Designing a minibinder against a Lachnospiraceae response regulator

How does a small helical protein grip a surface where greasy side chains, charged groups and polar backbone all lie close together? Such is the problem posed by a patch of loops and strands on our target, a response regulator transcription factor from Lachnospiraceae.

The target sequence, possibly a single domain: MVSTIGTRKNLSNYNRQQKNPLTEIREGDLYICLEHRLVMIREQEITLTVKEFDILALLIMNPKWVFTKEQIYQHVYGDVEIEVDNRVYGLIKNLRKKIEENPETPHYIETIRGVGYRFRT

The starting binder, 69 residues long: MTKEERIEALEAELERINDEMISVNDQHQAEMSREGPDPARLEALDARMRELTAERKRTMDELRRVLAQ

Folding the sequences together gives this model.
């Protein structure tokens, strides 16, 4: 369900009749290319784990959507919801350390208290 | 109303709910940053977030029903 709502904005390039273009998103200093799994801050490459990249990609592709911890967990792990709070919290913490200027006051990845996380534009 | 018009209306409603969730979250953060946060204000904001969460679920459920038609 969430993917149906969230993919409308990014699918406009999907229907081109030419060579499939890269899916590239720029927000402030942050750049992401989905096909190359490339992330940069101010043109300097940032190395993310597979799960960290998958979370960032989910959030940035759907910037108006507040994703619950359970939704993020399901996206990156696929099934079991044991220790959802601890695992998702840890992934978000590490992702913030890598892309935020100040992880304690994050700009890109906002906590929505009692609900989850979203990408702030 | 056509199916497509109904889908657009539900998606707009979800956008409004998400915007209000963000606003409520901002107000909660601002209150927590005050010297002497008011517990009643915080509880009201938490209660509002619970209401928005229920409203979002109802709207998502309706969207699923429409998409399945």
């Amino acid at each position: 369900m969430v993917s149906t709502i969230g993919t409308r904005k990014n699918l406009s390039n999907y229907n081109r009749q030419q060579k499939n273009p890269l899916t590239e998103i720029r927000e402030g200093d942050l750049y992401i290319c989905l096909e190359h799994r490339l992330v940069m801050i101010r043109e300097q490459e940032i190395t993310l784990t597979v799960k960290e990249f998958d979370i960032l990609a989910l959030l940035i592709m759907n910037p108006k959507w507040v994703f619950t911890k359970e939704q993020i967990y399901q996206h990156v792990y696929g099934d079991v919801e044991i220790e959802v709070d601890n695992r998702v919290y840890g992934l978000i913490k590490n992702l913030r350390k890598k892309i935020e200027e100040n992880p304690e006051t994050p700009h890109y990845i906002e906590t929505i208290r009692g609900v989850g996380y979203r990408f702030r534009t | 109303m056509t199916k497509e018009e109904r889908i657009e209306a539900l998606e707009a409603e979800l956008e409004r709910i998400n915007d209000e969730m963000i606003s409520v979250n901002d107000q909660h953060q601002a209150e927590m940053s005050r010297e002497g946060p008011d517990p009643a204000r915080l509880e009201a904001l938490d209660a509002r977030m619970r209401e928005l969460t229920a409203e979002r679920k109802r709207t998502m459920d309706e969207l699923r029903r429409v998409l399945a038609q």

Every structure and every effect on binding here is computed by a model rather than measured. Each step makes one substitution in the binder and compares it with the running best, initially the starting design.

Step 1. Would Gln29 to Tyr, in helix 1, hurt how this binder sticks to the target? Prediction: yes, it should hurt. Gln29 only grazes the target's Thr111, and the variant cannot be placed reliably, so the contacts offer no explanation. We keep the starting design.

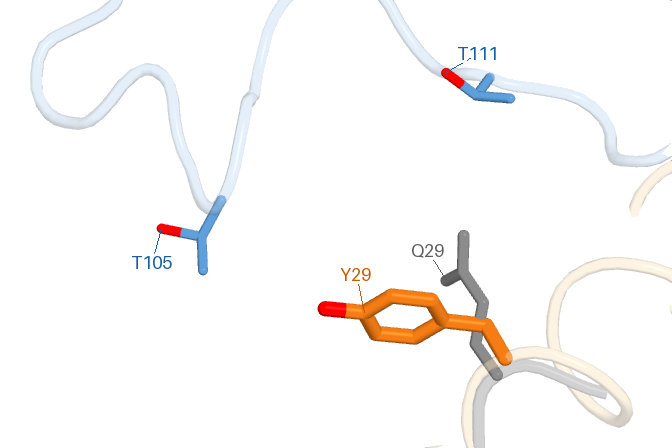
Gln29 to Tyr, overlaid on the earlier pose near target Thr105 and Thr111, with the old side chain gray, the new one orange and target residues blue. Each close-up shows one of several predicted models, with close polar atoms joined by dashes; a bond that most other predictions lack is treated as absent in the text.

Step 2. Does the Asn25 to Ser variant, also in helix 1, outperform the running best? Prediction: no, it underperforms. Asn25 hydrogen-bonds to the backbone of target Thr111 and Arg113 and rests against Ile112. Serine may be too short to do likewise, though the variant's placement is uncertain. Asn25 stays.

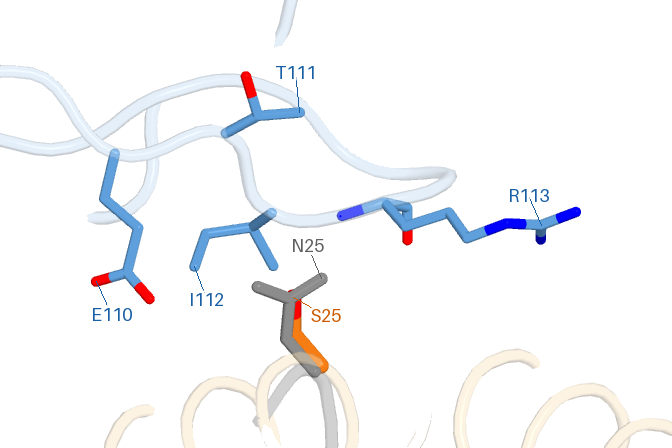
Asn25 to Ser, overlaid on the earlier pose beside target Glu110, Thr111, Ile112 and Arg113.

Step 3. Does Met21 to Gln, in helix 1, make the association less stable? Prediction: no, it should become far more stable. Methionine presses on target Val115, whereas glutamine only brushes that residue and Ile112; binder Ile22 also gains contact with target Lys64. A polar side chain may suit this spot better, but the contacts hardly explain so large a gain. This becomes the running best.

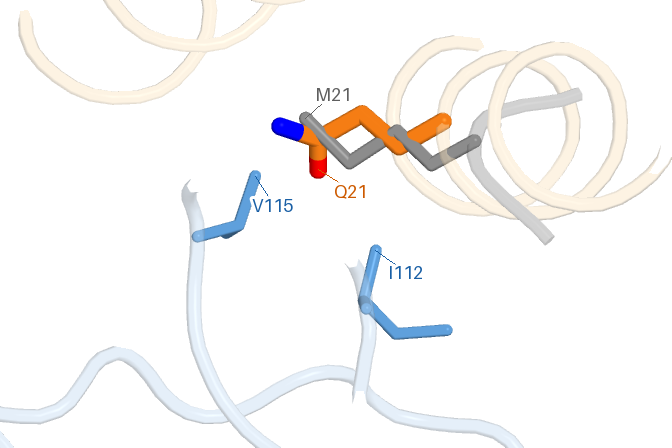
Met21 to Gln, with target Ile112 and Val115.

Step 4. With Gln21 in place, is binding lost with Gln29 to Tyr? Prediction: no, it is expected to be preserved. Glutamine skims target Glu110 and Thr111, tyrosine finds no lasting partner, and binder Leu63 leaves target Ile5. The same substitution can evidently fare differently in a different background. We keep Gln29.

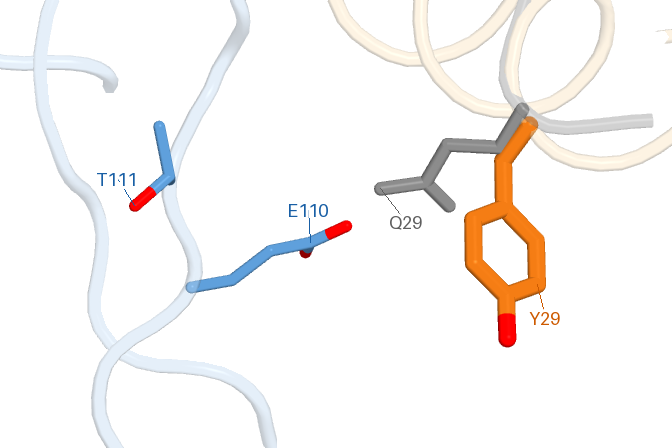
Gln29 to Tyr, with target Glu110 and Thr111.

Step 5. Would you call Asn25 to Ser a gain or a loss in this new background? Prediction: seemingly a loss. Serine still touches target Ile112 but forfeits the backbone hydrogen bonds to Thr111 and Arg113. Packing on the target's Ile5, Lys64 and Trp65 also diminishes. The longer reach of the amide probably matters, and Asn25 stays.

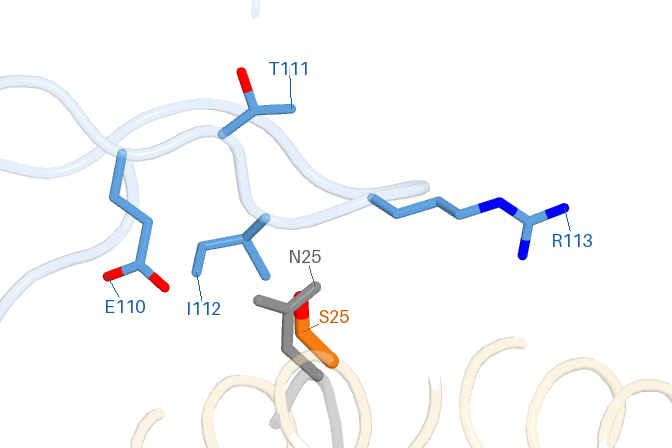
Asn25 to Ser, with target Glu110, Thr111, Ile112 and Arg113.

Step 6. Would His28 to Trp, in helix 1, hurt the binder's hold? Prediction: no, it should actually help. Histidine both lies against target Arg113 and hydrogen-bonds to it. Tryptophan keeps only the packing, and binder Leu63 loses touch with target Ile5. A broad aromatic ring plausibly makes a better platform for arginine. We carry Trp28 forward.

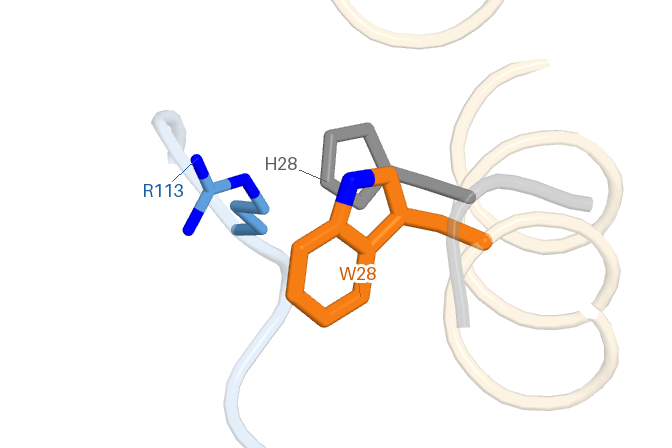
His28 to Trp, with target Arg113.

Step 7. Is it correct to say that Met49 to Gln, in helix 2, outperforms the running best? Prediction: yes, it does. Both side chains contact target Val115, but glutamine adds a hydrogen bond to the backbone of Arg113. That apparently outweighs a lost salt bridge between binder Asp19 and target Lys64. Gln49 joins the running best.

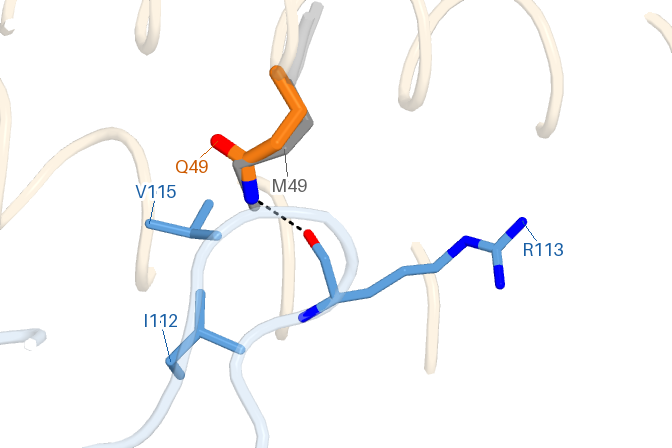
Met49 to Gln, with target Ile112, Arg113 and Val115.

Step 8. Does Trp28 to His make the association less stable? Prediction: yes, the modelled association weakens. Both rings lean on target Arg113, and histidine recovers its hydrogen bond there. As in step 6, ring surface seems worth more than that bond, so Trp28 remains.

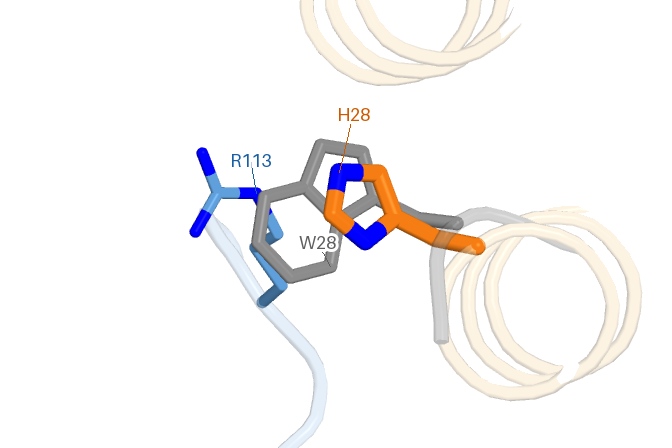
Trp28 to His, with target Arg113.

Step 9. Is binding lost with Asn18 to Ile, in helix 1? Prediction: yes, binding is expected to decline. Asparagine hydrogen-bonds to the backbone of target Lys64 and Val66 while touching Trp65. Isoleucine sits against Trp65 and Val66, but its hydrocarbon side chain cannot make those bonds, which is the likely cost. Asn18 stays.

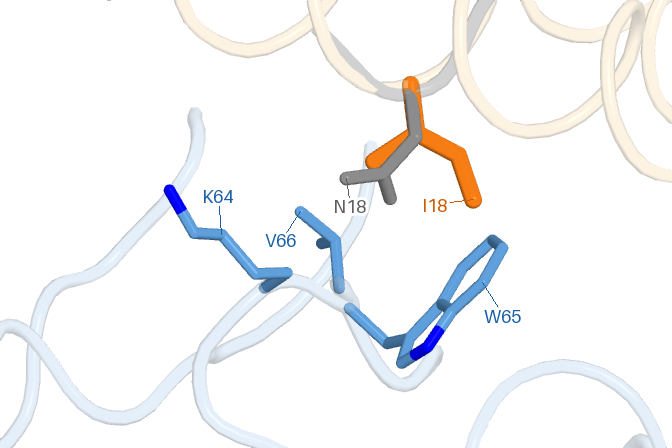
Asn18 to Ile, with the old binder overlaid on the new pose beside target Lys64, Trp65 and Val66.

Step 10. In your view, is Gln49 to Leu a gain or a loss? Prediction: seemingly a large loss. Leucine touches target Arg113 but gives up the bond to its backbone and the contact with Val115. New salt bridges, from binder Glu11 and Asp19 to target Arg8 and Lys64 respectively, do not compensate. Both methionine and leucine trail glutamine, which suggests that the amide matters. We keep Gln49.

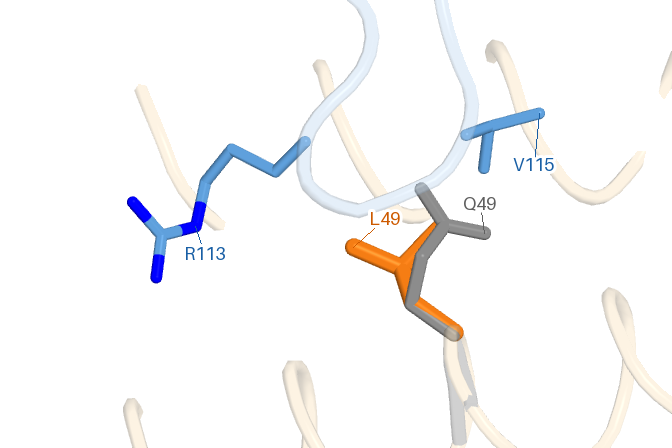
Gln49 to Leu, with the old binder overlaid on the new pose beside target Arg113 and Val115.

Step 11. Would Arg56 to Gln, in helix 2, hurt how the binder sticks? Prediction: no, there is likely no real effect. Arginine lies on target Trp65 and bonds to the backbone of Val66; glutamine merely grazes Val66 and Thr68. Binder Gln49 gains contact with target Gly114, while binder Leu14 leaves target Trp65 and binder Asn25 loses its bond to target Thr111. The contacts do not explain why these losses cost so little. Arg56 stays.

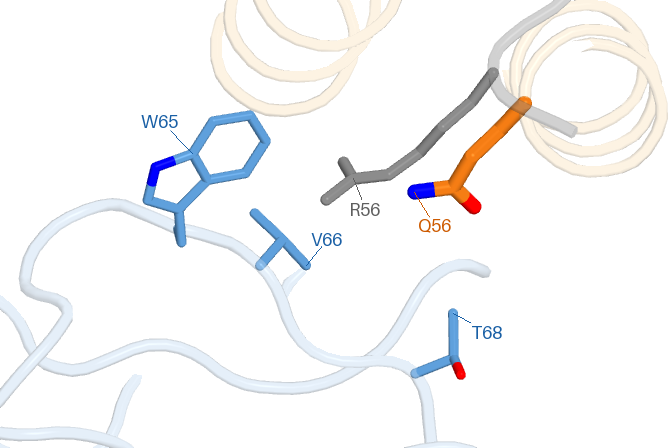
Arg56 to Gln, with target Trp65, Val66 and Thr68.

Step 12. Does the Val24 to Thr variant, in helix 1, outperform the running best? Prediction: no, performance is on par. Neither side chain keeps in contact with the target, so the new hydroxyl presumably has nothing to offer it. Val24 remains.

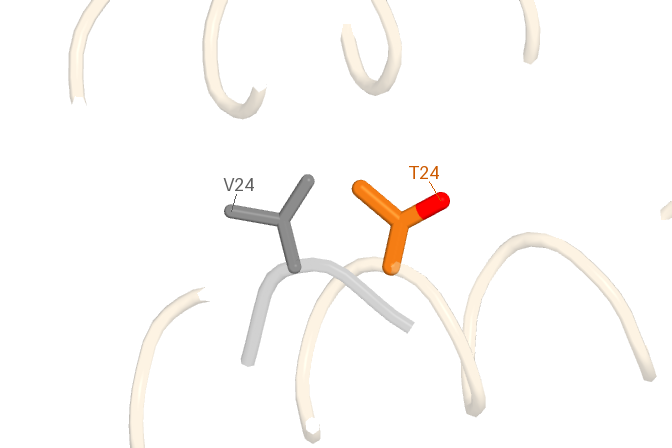
Val24 to Thr, with no target residue near enough to draw.

Step 13. Does Ala9 to Val, early in helix 1, make the association less stable? Prediction: no, computed stability is about the same. Neither residue engages the target consistently, so the extra bulk probably falls outside the interface. We keep Ala9.

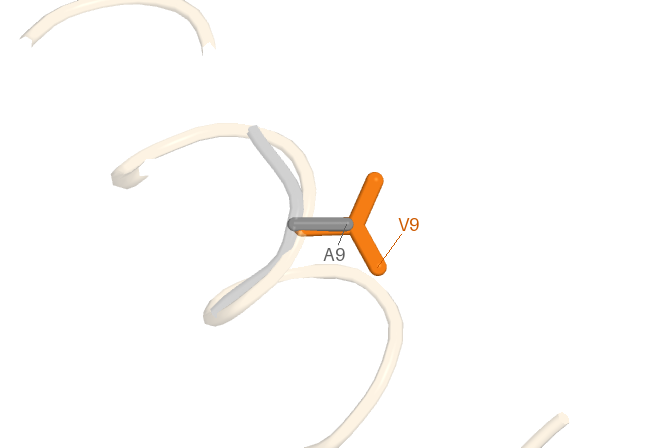
Ala9 to Val, with the old binder overlaid on the new pose and no target residue near enough to draw.

Step 14. Is binding lost with Asn18 to Ser? Prediction: yes, modelled binding declines sharply. Serine only brushes target Lys64, Trp65 and Val66, and asparagine's backbone bonds disappear. Polarity without reach appears insufficient, and Asn18 stays.

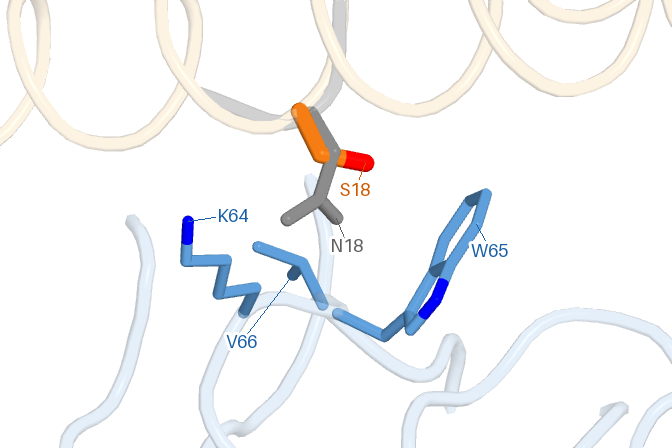
Asn18 to Ser, with the old binder overlaid on the new pose beside target Lys64, Trp65 and Val66.

Step 15. Would you judge Asn18 to Leu a gain or a loss? Prediction: seemingly a large loss. The variant has no dependable placement from which to read contacts. Leucine roughly matches asparagine in shape but lacks its amide, so all three replacements point toward the bonds with the target's backbone. We retain Asn18.

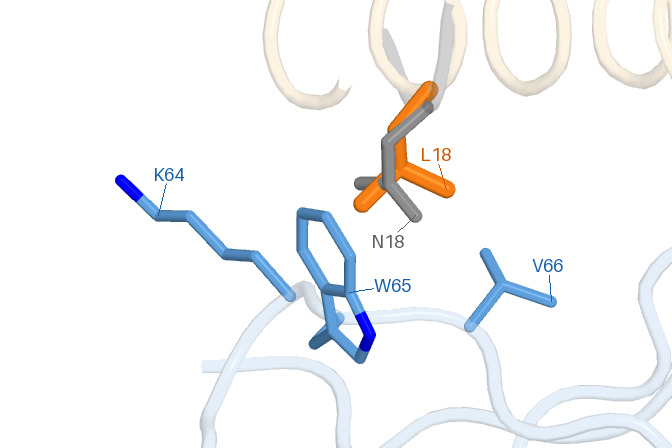
Asn18 to Leu, overlaid on the earlier pose beside target Lys64, Trp65 and Val66.

Step 16. Would Ile22 to Asn, in helix 1, hurt the binder's hold? Prediction: yes, it should hurt badly. Isoleucine nestles against target Val66 and Arg118. Asparagine instead hydrogen-bonds to Arg118 and the backbone of target Lys64, while binder Arg56 gains a bond to target Gln71 and binder Asp26 moves away from the like charge of target Glu110. However, binder Asn25 and Gln49 lose their bonds to the target backbone at Thr111 and Arg113 respectively. The nonpolar contact may seat the binder so that those bonds can form. Ile22 stays.

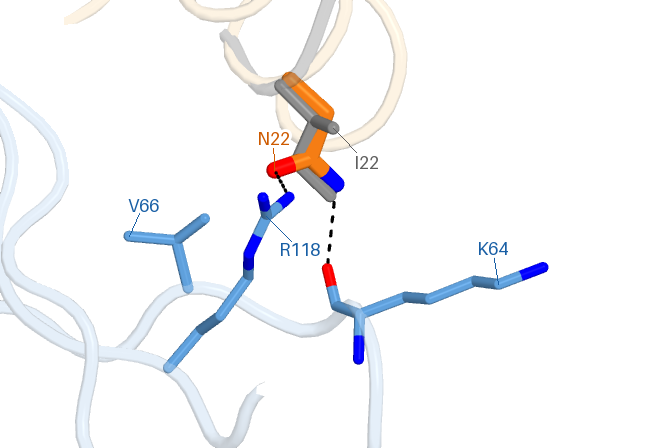
Ile22 to Asn, with the old binder overlaid on the new pose beside target Lys64, Val66 and Arg118.

The overall best is the design from step 7, carrying Met21 to Gln, His28 to Trp and Met49 to Gln. It is predicted to bind far better than the start, with a confidently modelled interface.

Its sequence: MTKEERIEALEAELERINDEQISVNDQWQAEMSREGPDPARLEALDARQRELTAERKRTMDELRRVLAQ

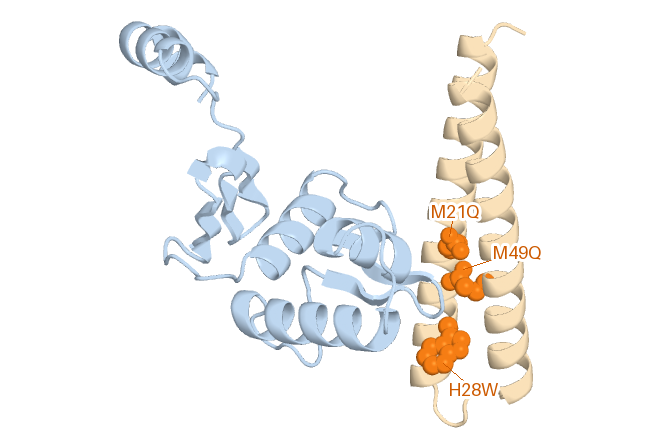
The whole final complex, with the target pale blue, the binder pale orange and side chains that differ from the start as orange spheres.

So what does this target want? The predictions favor amides that reach its backbone: binder Asn18 for target Lys64 and Val66, binder Asn25 for target Thr111 and Arg113, and binder Gln49 for target Arg113. They also favor glutamine over methionine at binder position 21, beside target Val115; nonpolar isoleucine at 22, against target Val66 and Arg118; and a broad aromatic ring at 28, against target Arg113. Binder Leu14 touches target Trp65 and binder Asp46 forms a salt bridge with target Arg113, but neither is tested here.

The substitutions tried at binder positions 9, 24, 29 and 56 bring no predicted gain. The predictions argue against shortening the amides at 18 or 25, making 18 or 49 greasy, and trading the packing at 22 or 28 for an extra hydrogen bond.